# Substitutions in a minibinder against ribosomal protein uS8

The target is small ribosomal subunit protein uS8 from Gloeobacter violaceus.

Target sequence: MAVNDTLADMLTRIRNASIVKHDIVPVPSTRMTRSVAEVLKMEGLILEYQDQGEGKDRQLLLTLKYAGRQRRPLITNLKRVSRPGLRVYANRKELPRVLGGIGIAIISTSQGVMTDRDARRAGVGGEVLCYVF

Starting binder sequence: DFLEDKQKLDAKLDGASKEQAKKILLDFARRMRKKYKDPKVRKNYMRLGKYKAKIFGVDPKEIEKVFKAQ

In silico complex, binder last:
């Protein structure tokens, strides 16, 4: 059965990889997964991502970050918020704060996919895709 | 480093108007171009500059022009 929510699949793969401390996480490459990966890269939550392959086999390879001698993952959890059966939107005044600002919310706006803090700075709202903390 | 430079940029952009953001981003681009000579490092900072420009409604090509000026 085909995956109906590729972003949720991406988040699950990142979470599972972080638990077992894998360095590289392959996820399907779509416009949305590339946009979320760019946010994670720009926020310093992953080291980098690379787009590879063609067609249905097109994948993003995410390079995860770990800190310290015990290799603690920088991304400890990811939560899908808006999903096909229940979309979640927030205007600029209602943008969520994750753990008092320690985490981020990733927002799909008319000006692109960005963090809750950047959405506030730009004065836009949108669909709340996920939380990362 | 990259994260430190990004944090400083974000602090300056907080509360900035579109016009102020353009000036801040162009200044950032000029400073990072001068500070870092490695093309791979410069590309990463150009990428960040263009990313923030789009968020604030600033034309990303304005940032690109600064990094491509030699």
């Amino acid at each position: 059965m085909a995956v109906n929510d590729t972003l949720a699949d991406m988040l699950t793969r990142i979470r599972n990889a972080s638990i077992v401390k894998h360095d590289i996480v392959p996820v399907p490459s779509t416009r949305m997964t590339r946009s979320v990966a760019e946010v994670l890269k720009m926020e310093g939550l992953i080291l980098e991502y690379q787009d590879q392959g063609e067609g249905k086999d097109r994948q993003l390879l995410l390079t995860l970050k770990y800190a310290g001698r015990q290799r603690r993952p920088l991304i400890t959890n990811l939560k899908r918020v808006s999903r096909p059966g229940l979309r979640v939107y927030a205007n600029r005044k209602e943008l969520p704060r994750v753990l008092g600002g320690i985490g981020i919310a990733i927002i799909s706006t008319s000006q692109g996919v960005m963090t809750d803090r950047d959405a506030r700075r730009a004065g836009v709202g949108g669909e709340v895709l996920c939380y990362v903390f | 480093d990259f994260l430190e430079d990004k944090q400083k940029l974000d602090a300056k952009l907080d509360g900035a108007s579109k016009e102020q953001a353009k000036k801040i981003l162009l200044d950032f681009a000029r400073r990072m171009r001068k500070k870092y000579k490695d093309p791979k490092v410069r590309k990463n900072y150009m990428r960040l500059g263009k990313y923030k420009a789009k968020i604030f409604g600033v034309d990303p090509k304005e940032i690109e022009k600064v990094f491509k000026a030699q």

None of these binders has been made or assayed; all structures and outcomes are computed predictions.

## The surfaces around target M42 and R121

The first variant substitutes F to L at binder position 2 and F to H at position 56, and ranks far worse than the starting baseline. In the baseline, binder F2 grazes target K41 and M42, while binder F56 rests against target R121. The variant cannot be placed reliably, and neither substitution can be singled out.

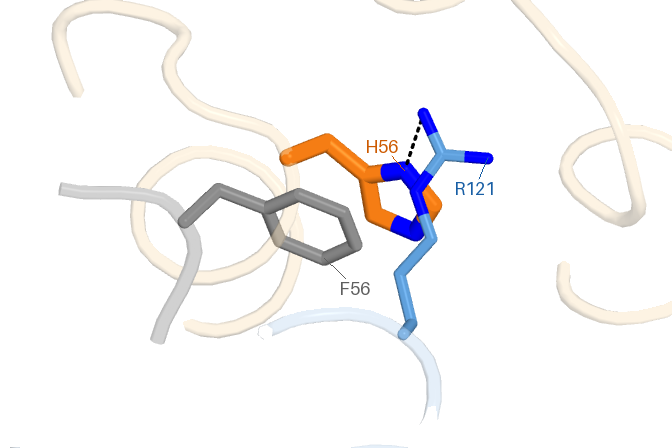
F to H at position 56 beside target R121, with the old side chain gray, the new one orange and target residues blue. Throughout, dashed lines are the polar contacts of just the one model drawn; a bond that most other predictions lack is treated as absent in the text.

Changing D to L at position 14 and R to F at position 47 is expected to reduce affinity sharply. Binder D14, in a loop, only brushes target R121, but R47 on binder helix 3 forms salt bridges with target E38 and E48 and lies against M42. Phenylalanine cannot pair with those carboxylates, which may explain why no dependable pose emerges.

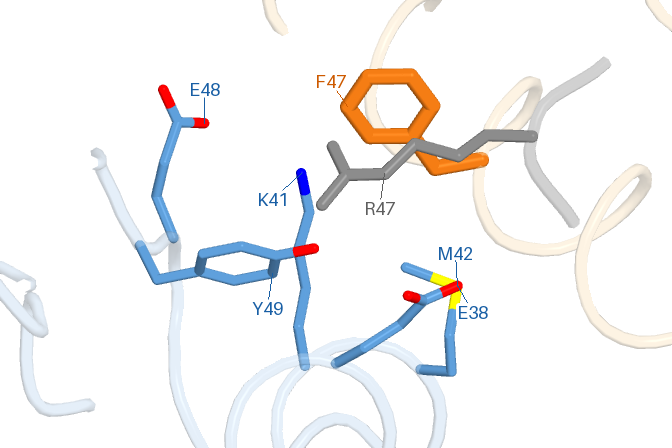
R to F at position 47, with target E38, M42 and E48.

With R to N at position 47 and Y to N at position 51, the design ranks much worse. Binder Y51 ordinarily covers target E38 and M42, alongside binder R47. The variant's placement is uncertain; short, neutral asparagines probably supply neither the reach nor the charge for this patch.

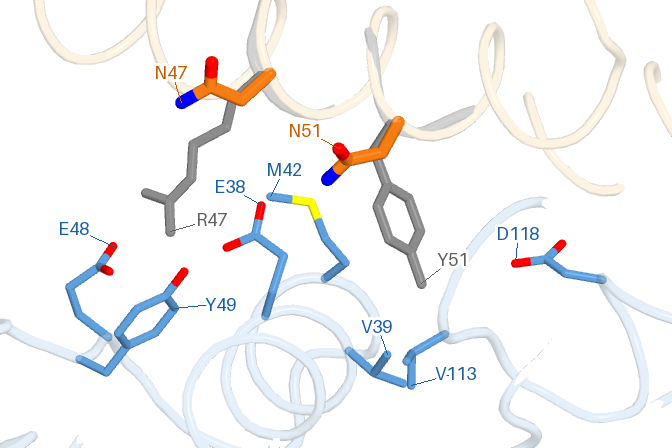
Asparagine substitutions at positions 47 and 51, overlaid on the baseline pose near target E38, M42 and E48.

A large predicted loss of affinity follows R to A at position 47 with L to T at position 48. Both original residues contact target M42. The smaller replacements yield no reliable complex, plausibly because they uncover that methionine and give up the arginine's salt bridges.

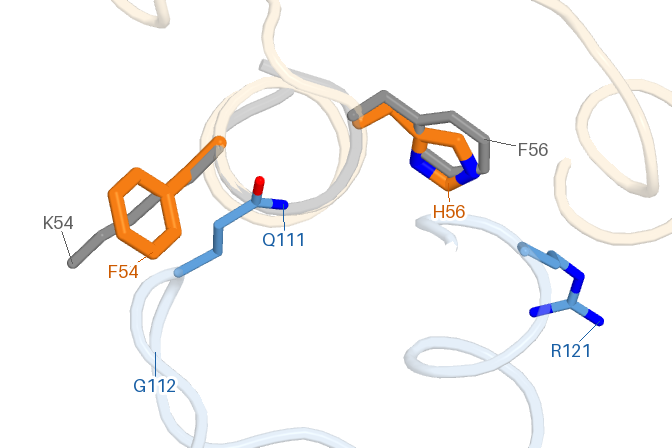
R to A at position 47 and L to T at position 48, near target E38, M42 and E48.

The variant carrying K to F at position 54 and F to H at position 56 ranks far below the baseline. Binder K54 only skims target Q111. Both histidine variants so far lack a settled pose, suggesting, without isolating the effect, that binder F56 matters against target R121.

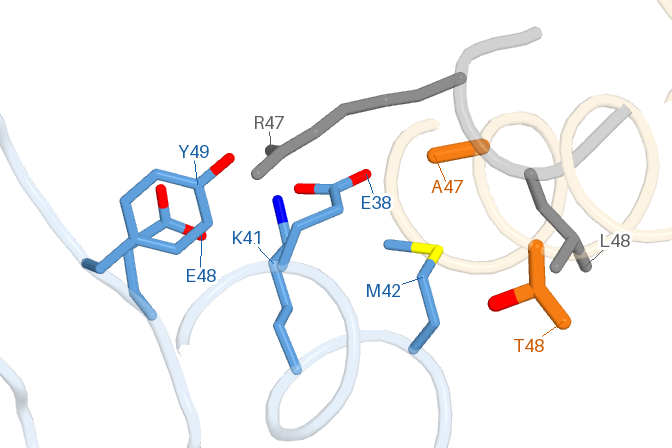
K to F at position 54 and F to H at position 56, overlaid on the baseline pose near target Q111 and R121.

Pairing F to L at position 2 with L to M at position 48 is expected to weaken binding greatly. Both sites adjoin target M42 and remain hydrophobic, yet the binding mode becomes uncertain. Side-chain shape may matter at either site.

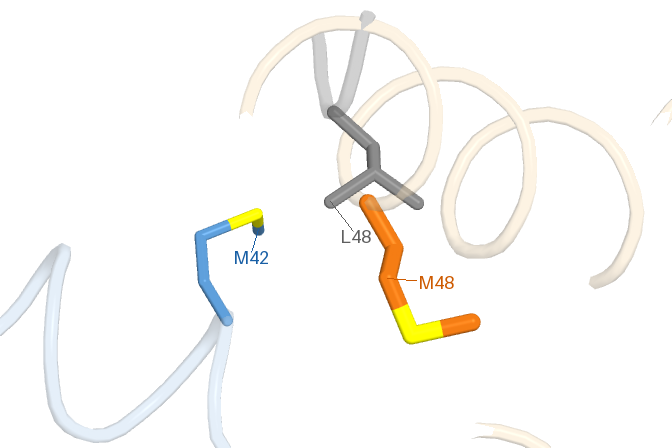
L to M at position 48 beside target M42.

## The charged residues flanking target M42

Substituting K to L at position 52 and K to N at position 68 ranks better, and this variant becomes the baseline. Binder K52 pairs with target D118 but sits near the like charge of target R121; leucine only grazes them. Binder Y51 gains a hydrogen bond to target D118, and binder D10 a salt bridge to target R117. Relief of repulsion may contribute, although position 68, which has no stable target contact, changes too.

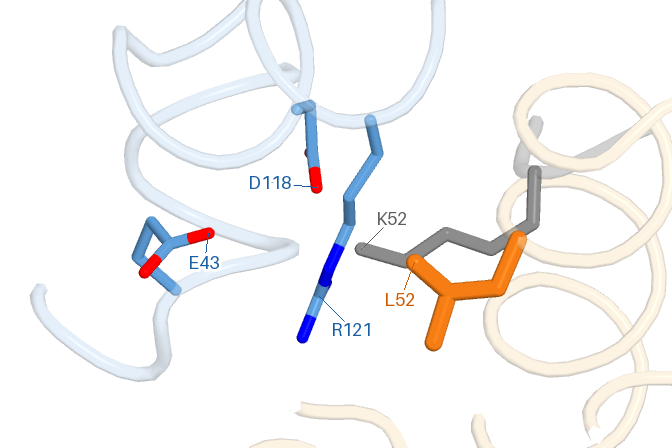
K to L at position 52, with target E43, D118 and R121.

Against this baseline, I to S at position 55 with F to W at position 56 ranks far worse. Binder I55 nestles against target M114, D118, R121 and A122, and binder F56 against target R121. No trustworthy pose results: serine likely offers too little nonpolar surface, and tryptophan may be too bulky.

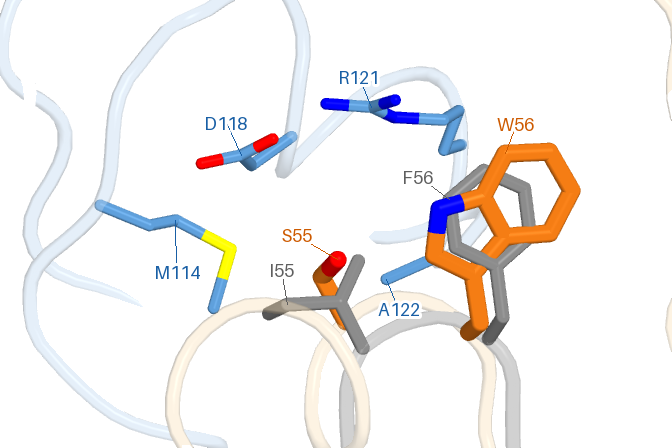
I to S at position 55 and F to W at position 56, near target M114, D118 and R121.

Predicted affinity falls steeply with R to K at position 47 and N to K at position 68. Binder R47 here pairs with target E38, while binder N68 makes no lasting contact. Lysine keeps the charge but the pose is unresolved, so arginine's broad guanidinium group may matter, as may the reversion at 68.

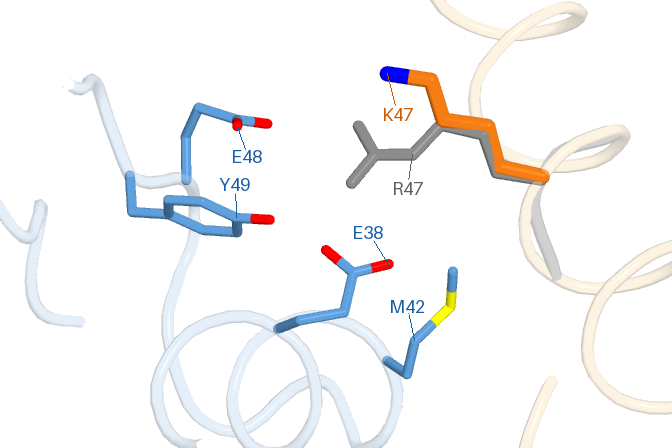
R to K at position 47, overlaid on the baseline pose near target E38 and E48.

Introducing L to D at position 13 and F to K at position 56 ranks much worse. Binder L13 and F56 both lean on target R121. Their charged replacements give no clear binding mode, consistent with this arginine favoring nonpolar cover and repelling a nearby lysine.

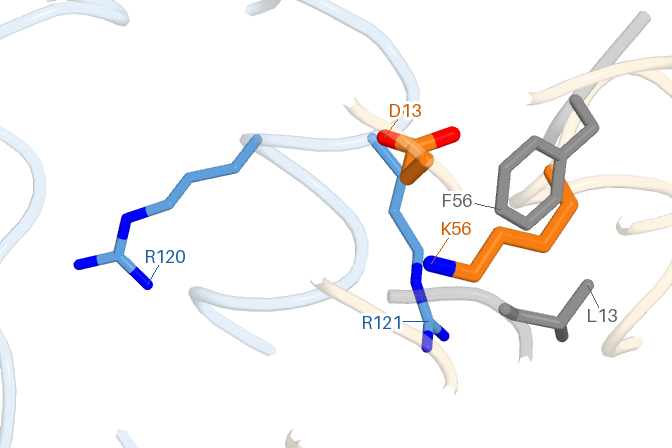
L to D at position 13 and F to K at position 56, overlaid on the baseline pose near target R120 and R121.

Together, K to R at position 6 and D to A at position 10 are expected to reduce affinity greatly. On binder helix 1, K6 pairs with target E43, and D10 with target R117 and R121. Losing the carboxylate could explain the uncertain placement, though the new arginine may also fit poorly.

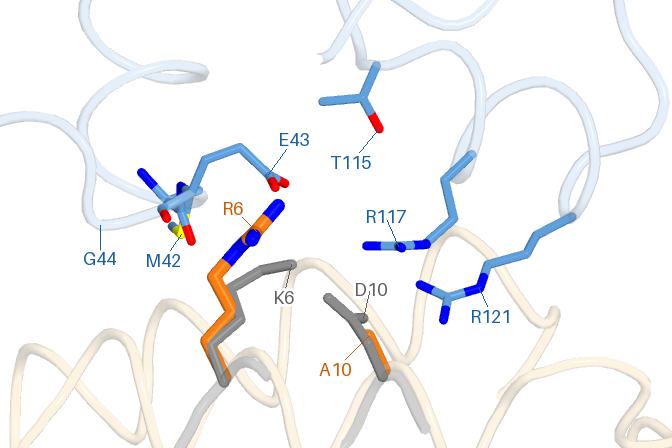
K to R at position 6 and D to A at position 10, overlaid on the baseline pose near target E43, R117 and R121.

The combination of N to L at position 44 and L to K at position 52 is expected to enhance affinity, and is carried forward. Restored binder K52 regains its salt bridge to target D118, despite nearby R121. Binder D10 shifts its packing from target R117 to R121, and binder R47 again meets target M42. Position 44 only brushes target K41 before and after, but leucine may stabilize binder helix 3. The earlier gain therefore need not mean that lysine is unsuitable at 52.

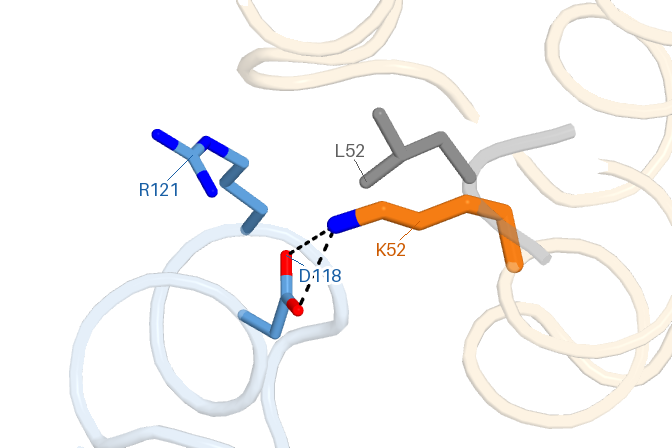
L to K at position 52, with target D118 and R121.

A variant with K to R at position 6 and D to Y at position 10 ranks far worse. In the baseline, these residues form salt bridges with target E43 and R121, respectively. Again no pose is dependable, and the added arginine cannot be separated from the lost aspartate.

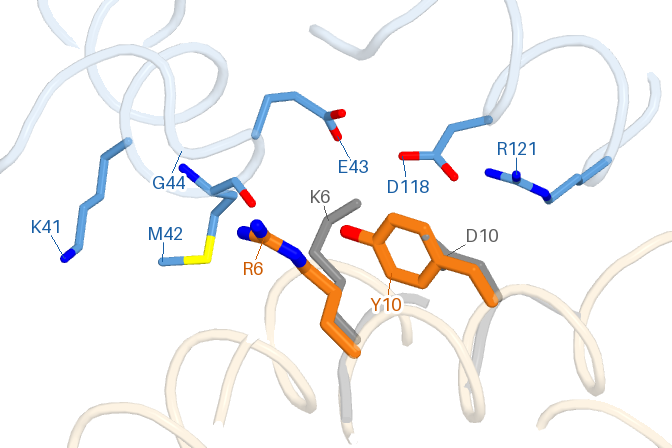
K to R at position 6 and D to Y at position 10, overlaid on the baseline pose near target E43 and R121.

## Binder helix 3 and its surroundings

Changing R to E at position 31 and V to D at position 41 ranks better and sets a new baseline. Neither site, on binder helices 2 and 3 respectively, contacts the target steadily, but binder D14 gains a salt bridge to target R121. The benefit is presumably indirect, perhaps through overall charge or helix positioning.

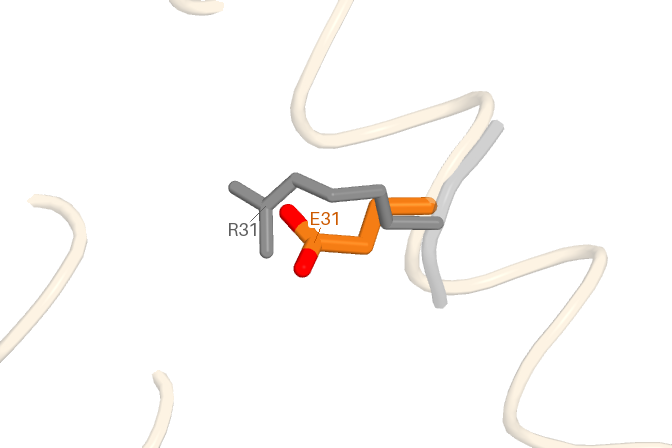
R to E at position 31, with no target residue close enough to draw.

Affinity is predicted to drop sharply with R to Y at position 47 and F to R at position 56. Tyrosine cannot reproduce the salt bridges to target E38 and E48, and a cation replaces the ring lying against target R121 and A122. Either could account for the lack of a reliable pose.

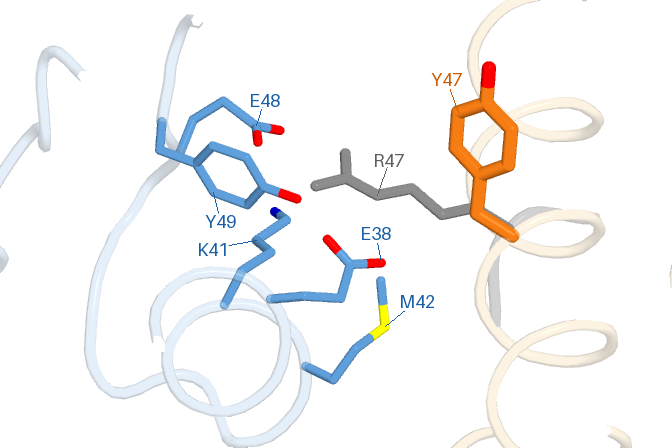
R to Y at position 47, overlaid on the baseline pose near target E38, M42 and E48.

Substituting Y to H at position 51 and F to N at position 56 ranks far worse. Binder H51 trades packing against target E38, V39 and M42 for a hydrogen bond to D118. Binder N56 touches and hydrogen-bonds to target R121 but loses A122. The pose shifts, and binder D10 and D14 lose their salt bridges to target R121. The new polar contacts apparently do not compensate.

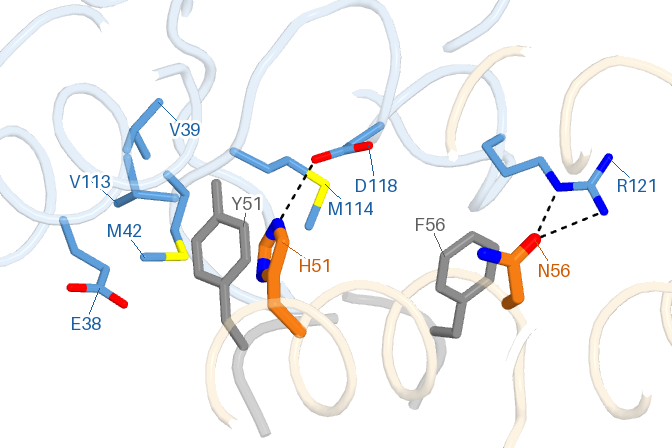
Y to H at position 51 and F to N at position 56, near target M42, D118 and R121.

With L to Y at position 13 and R to H at position 47, expected affinity is much lower. Binder Y13 meets target R121 more fully than leucine does. Binder H47 retains contact with target M42, but a hydrogen bond to target E38 replaces the salt bridges, a likely cost. Binder I55 also loses its backbone hydrogen bond with target Q111.

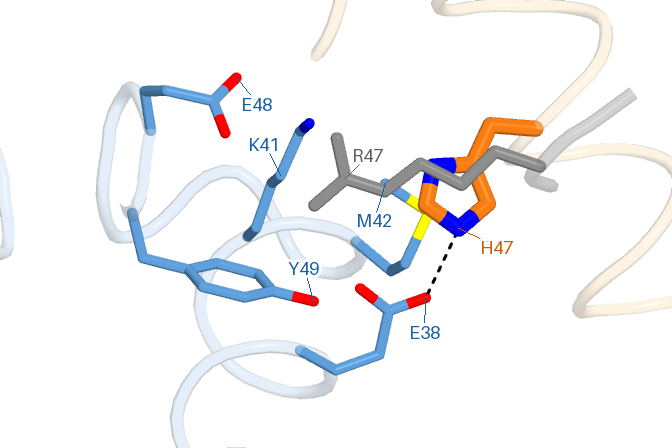
R to H at position 47, with target E38, M42 and E48.

Combining L to N at position 44 with Y to F at position 51 ranks far below the baseline. Binder F51 still covers target E38 and M42 but loses V39, while position 44 still grazes target K41. The binder's hydrogen bond with target Q111 and packing against A122 also disappear. These modest changes do not fully explain so large a decline.

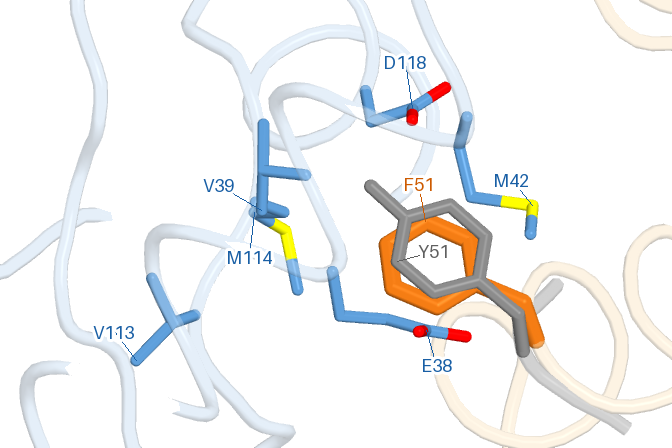
Y to F at position 51, with target E38, V39, M42 and D118.

The substitutions F to L at position 2 and K to D at position 52 are expected to reduce affinity severely. Binder F2 lightly touches target M42, and binder K52 pairs with target D118. Aspartate would probably repel that partner, although every variant containing L2 lacks a settled pose, leaving the cause ambiguous.

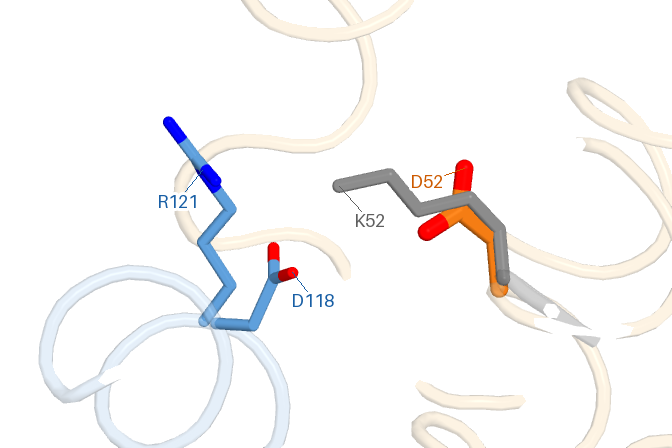
K to D at position 52, overlaid on the baseline pose near target D118 and R121.

## The whole interface

The best design carries R to E at position 31, V to D at position 41, N to L at position 44 and K to N at position 68. It ranks far better than the start, and its interface is predicted with confidence.

Final binder sequence: DFLEDKQKLDAKLDGASKEQAKKILLDFAREMRKKYKDPKDRKLYMRLGKYKAKIFGVDPKEIEKVFNAQ

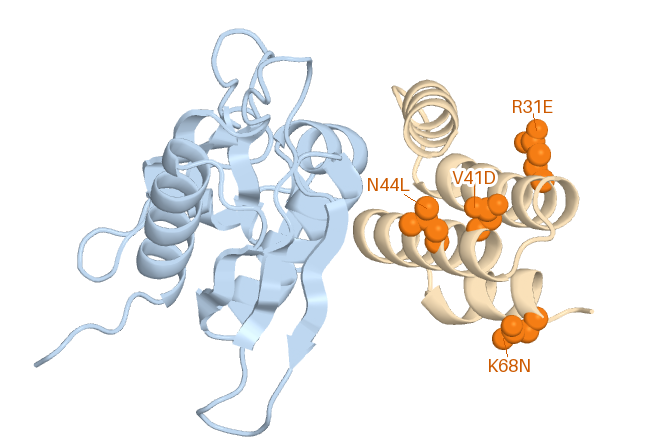
The final complex, with the target pale blue, the binder pale orange and side chains that differ from the start as orange spheres.

The predictions favor nonpolar packing bordered by complementary charges. On binder helix 3, this means arginine at 47 for target E38 and E48, leucine at 48 and tyrosine at 51 over target M42, isoleucine at 55 against target M114, and phenylalanine at 56 against target R121 and A122. Lysine at 52 pairs with target D118, though leucine also appears in an improved variant. Binder K6 supplies a positive charge for target E43, and binder D10 and D14 supply negative charges for target R121.

The predictions disfavor variants that replace binder R47, Y51 or F56, even with similar residues, or that exchange nonpolar packing for small polar or charged groups. The retained substitutions all lie at positions with little or no target contact, which favors preserving the central contacts and varying their surroundings. Because every variant changes a pair of residues, these preferences for individual positions remain inferences.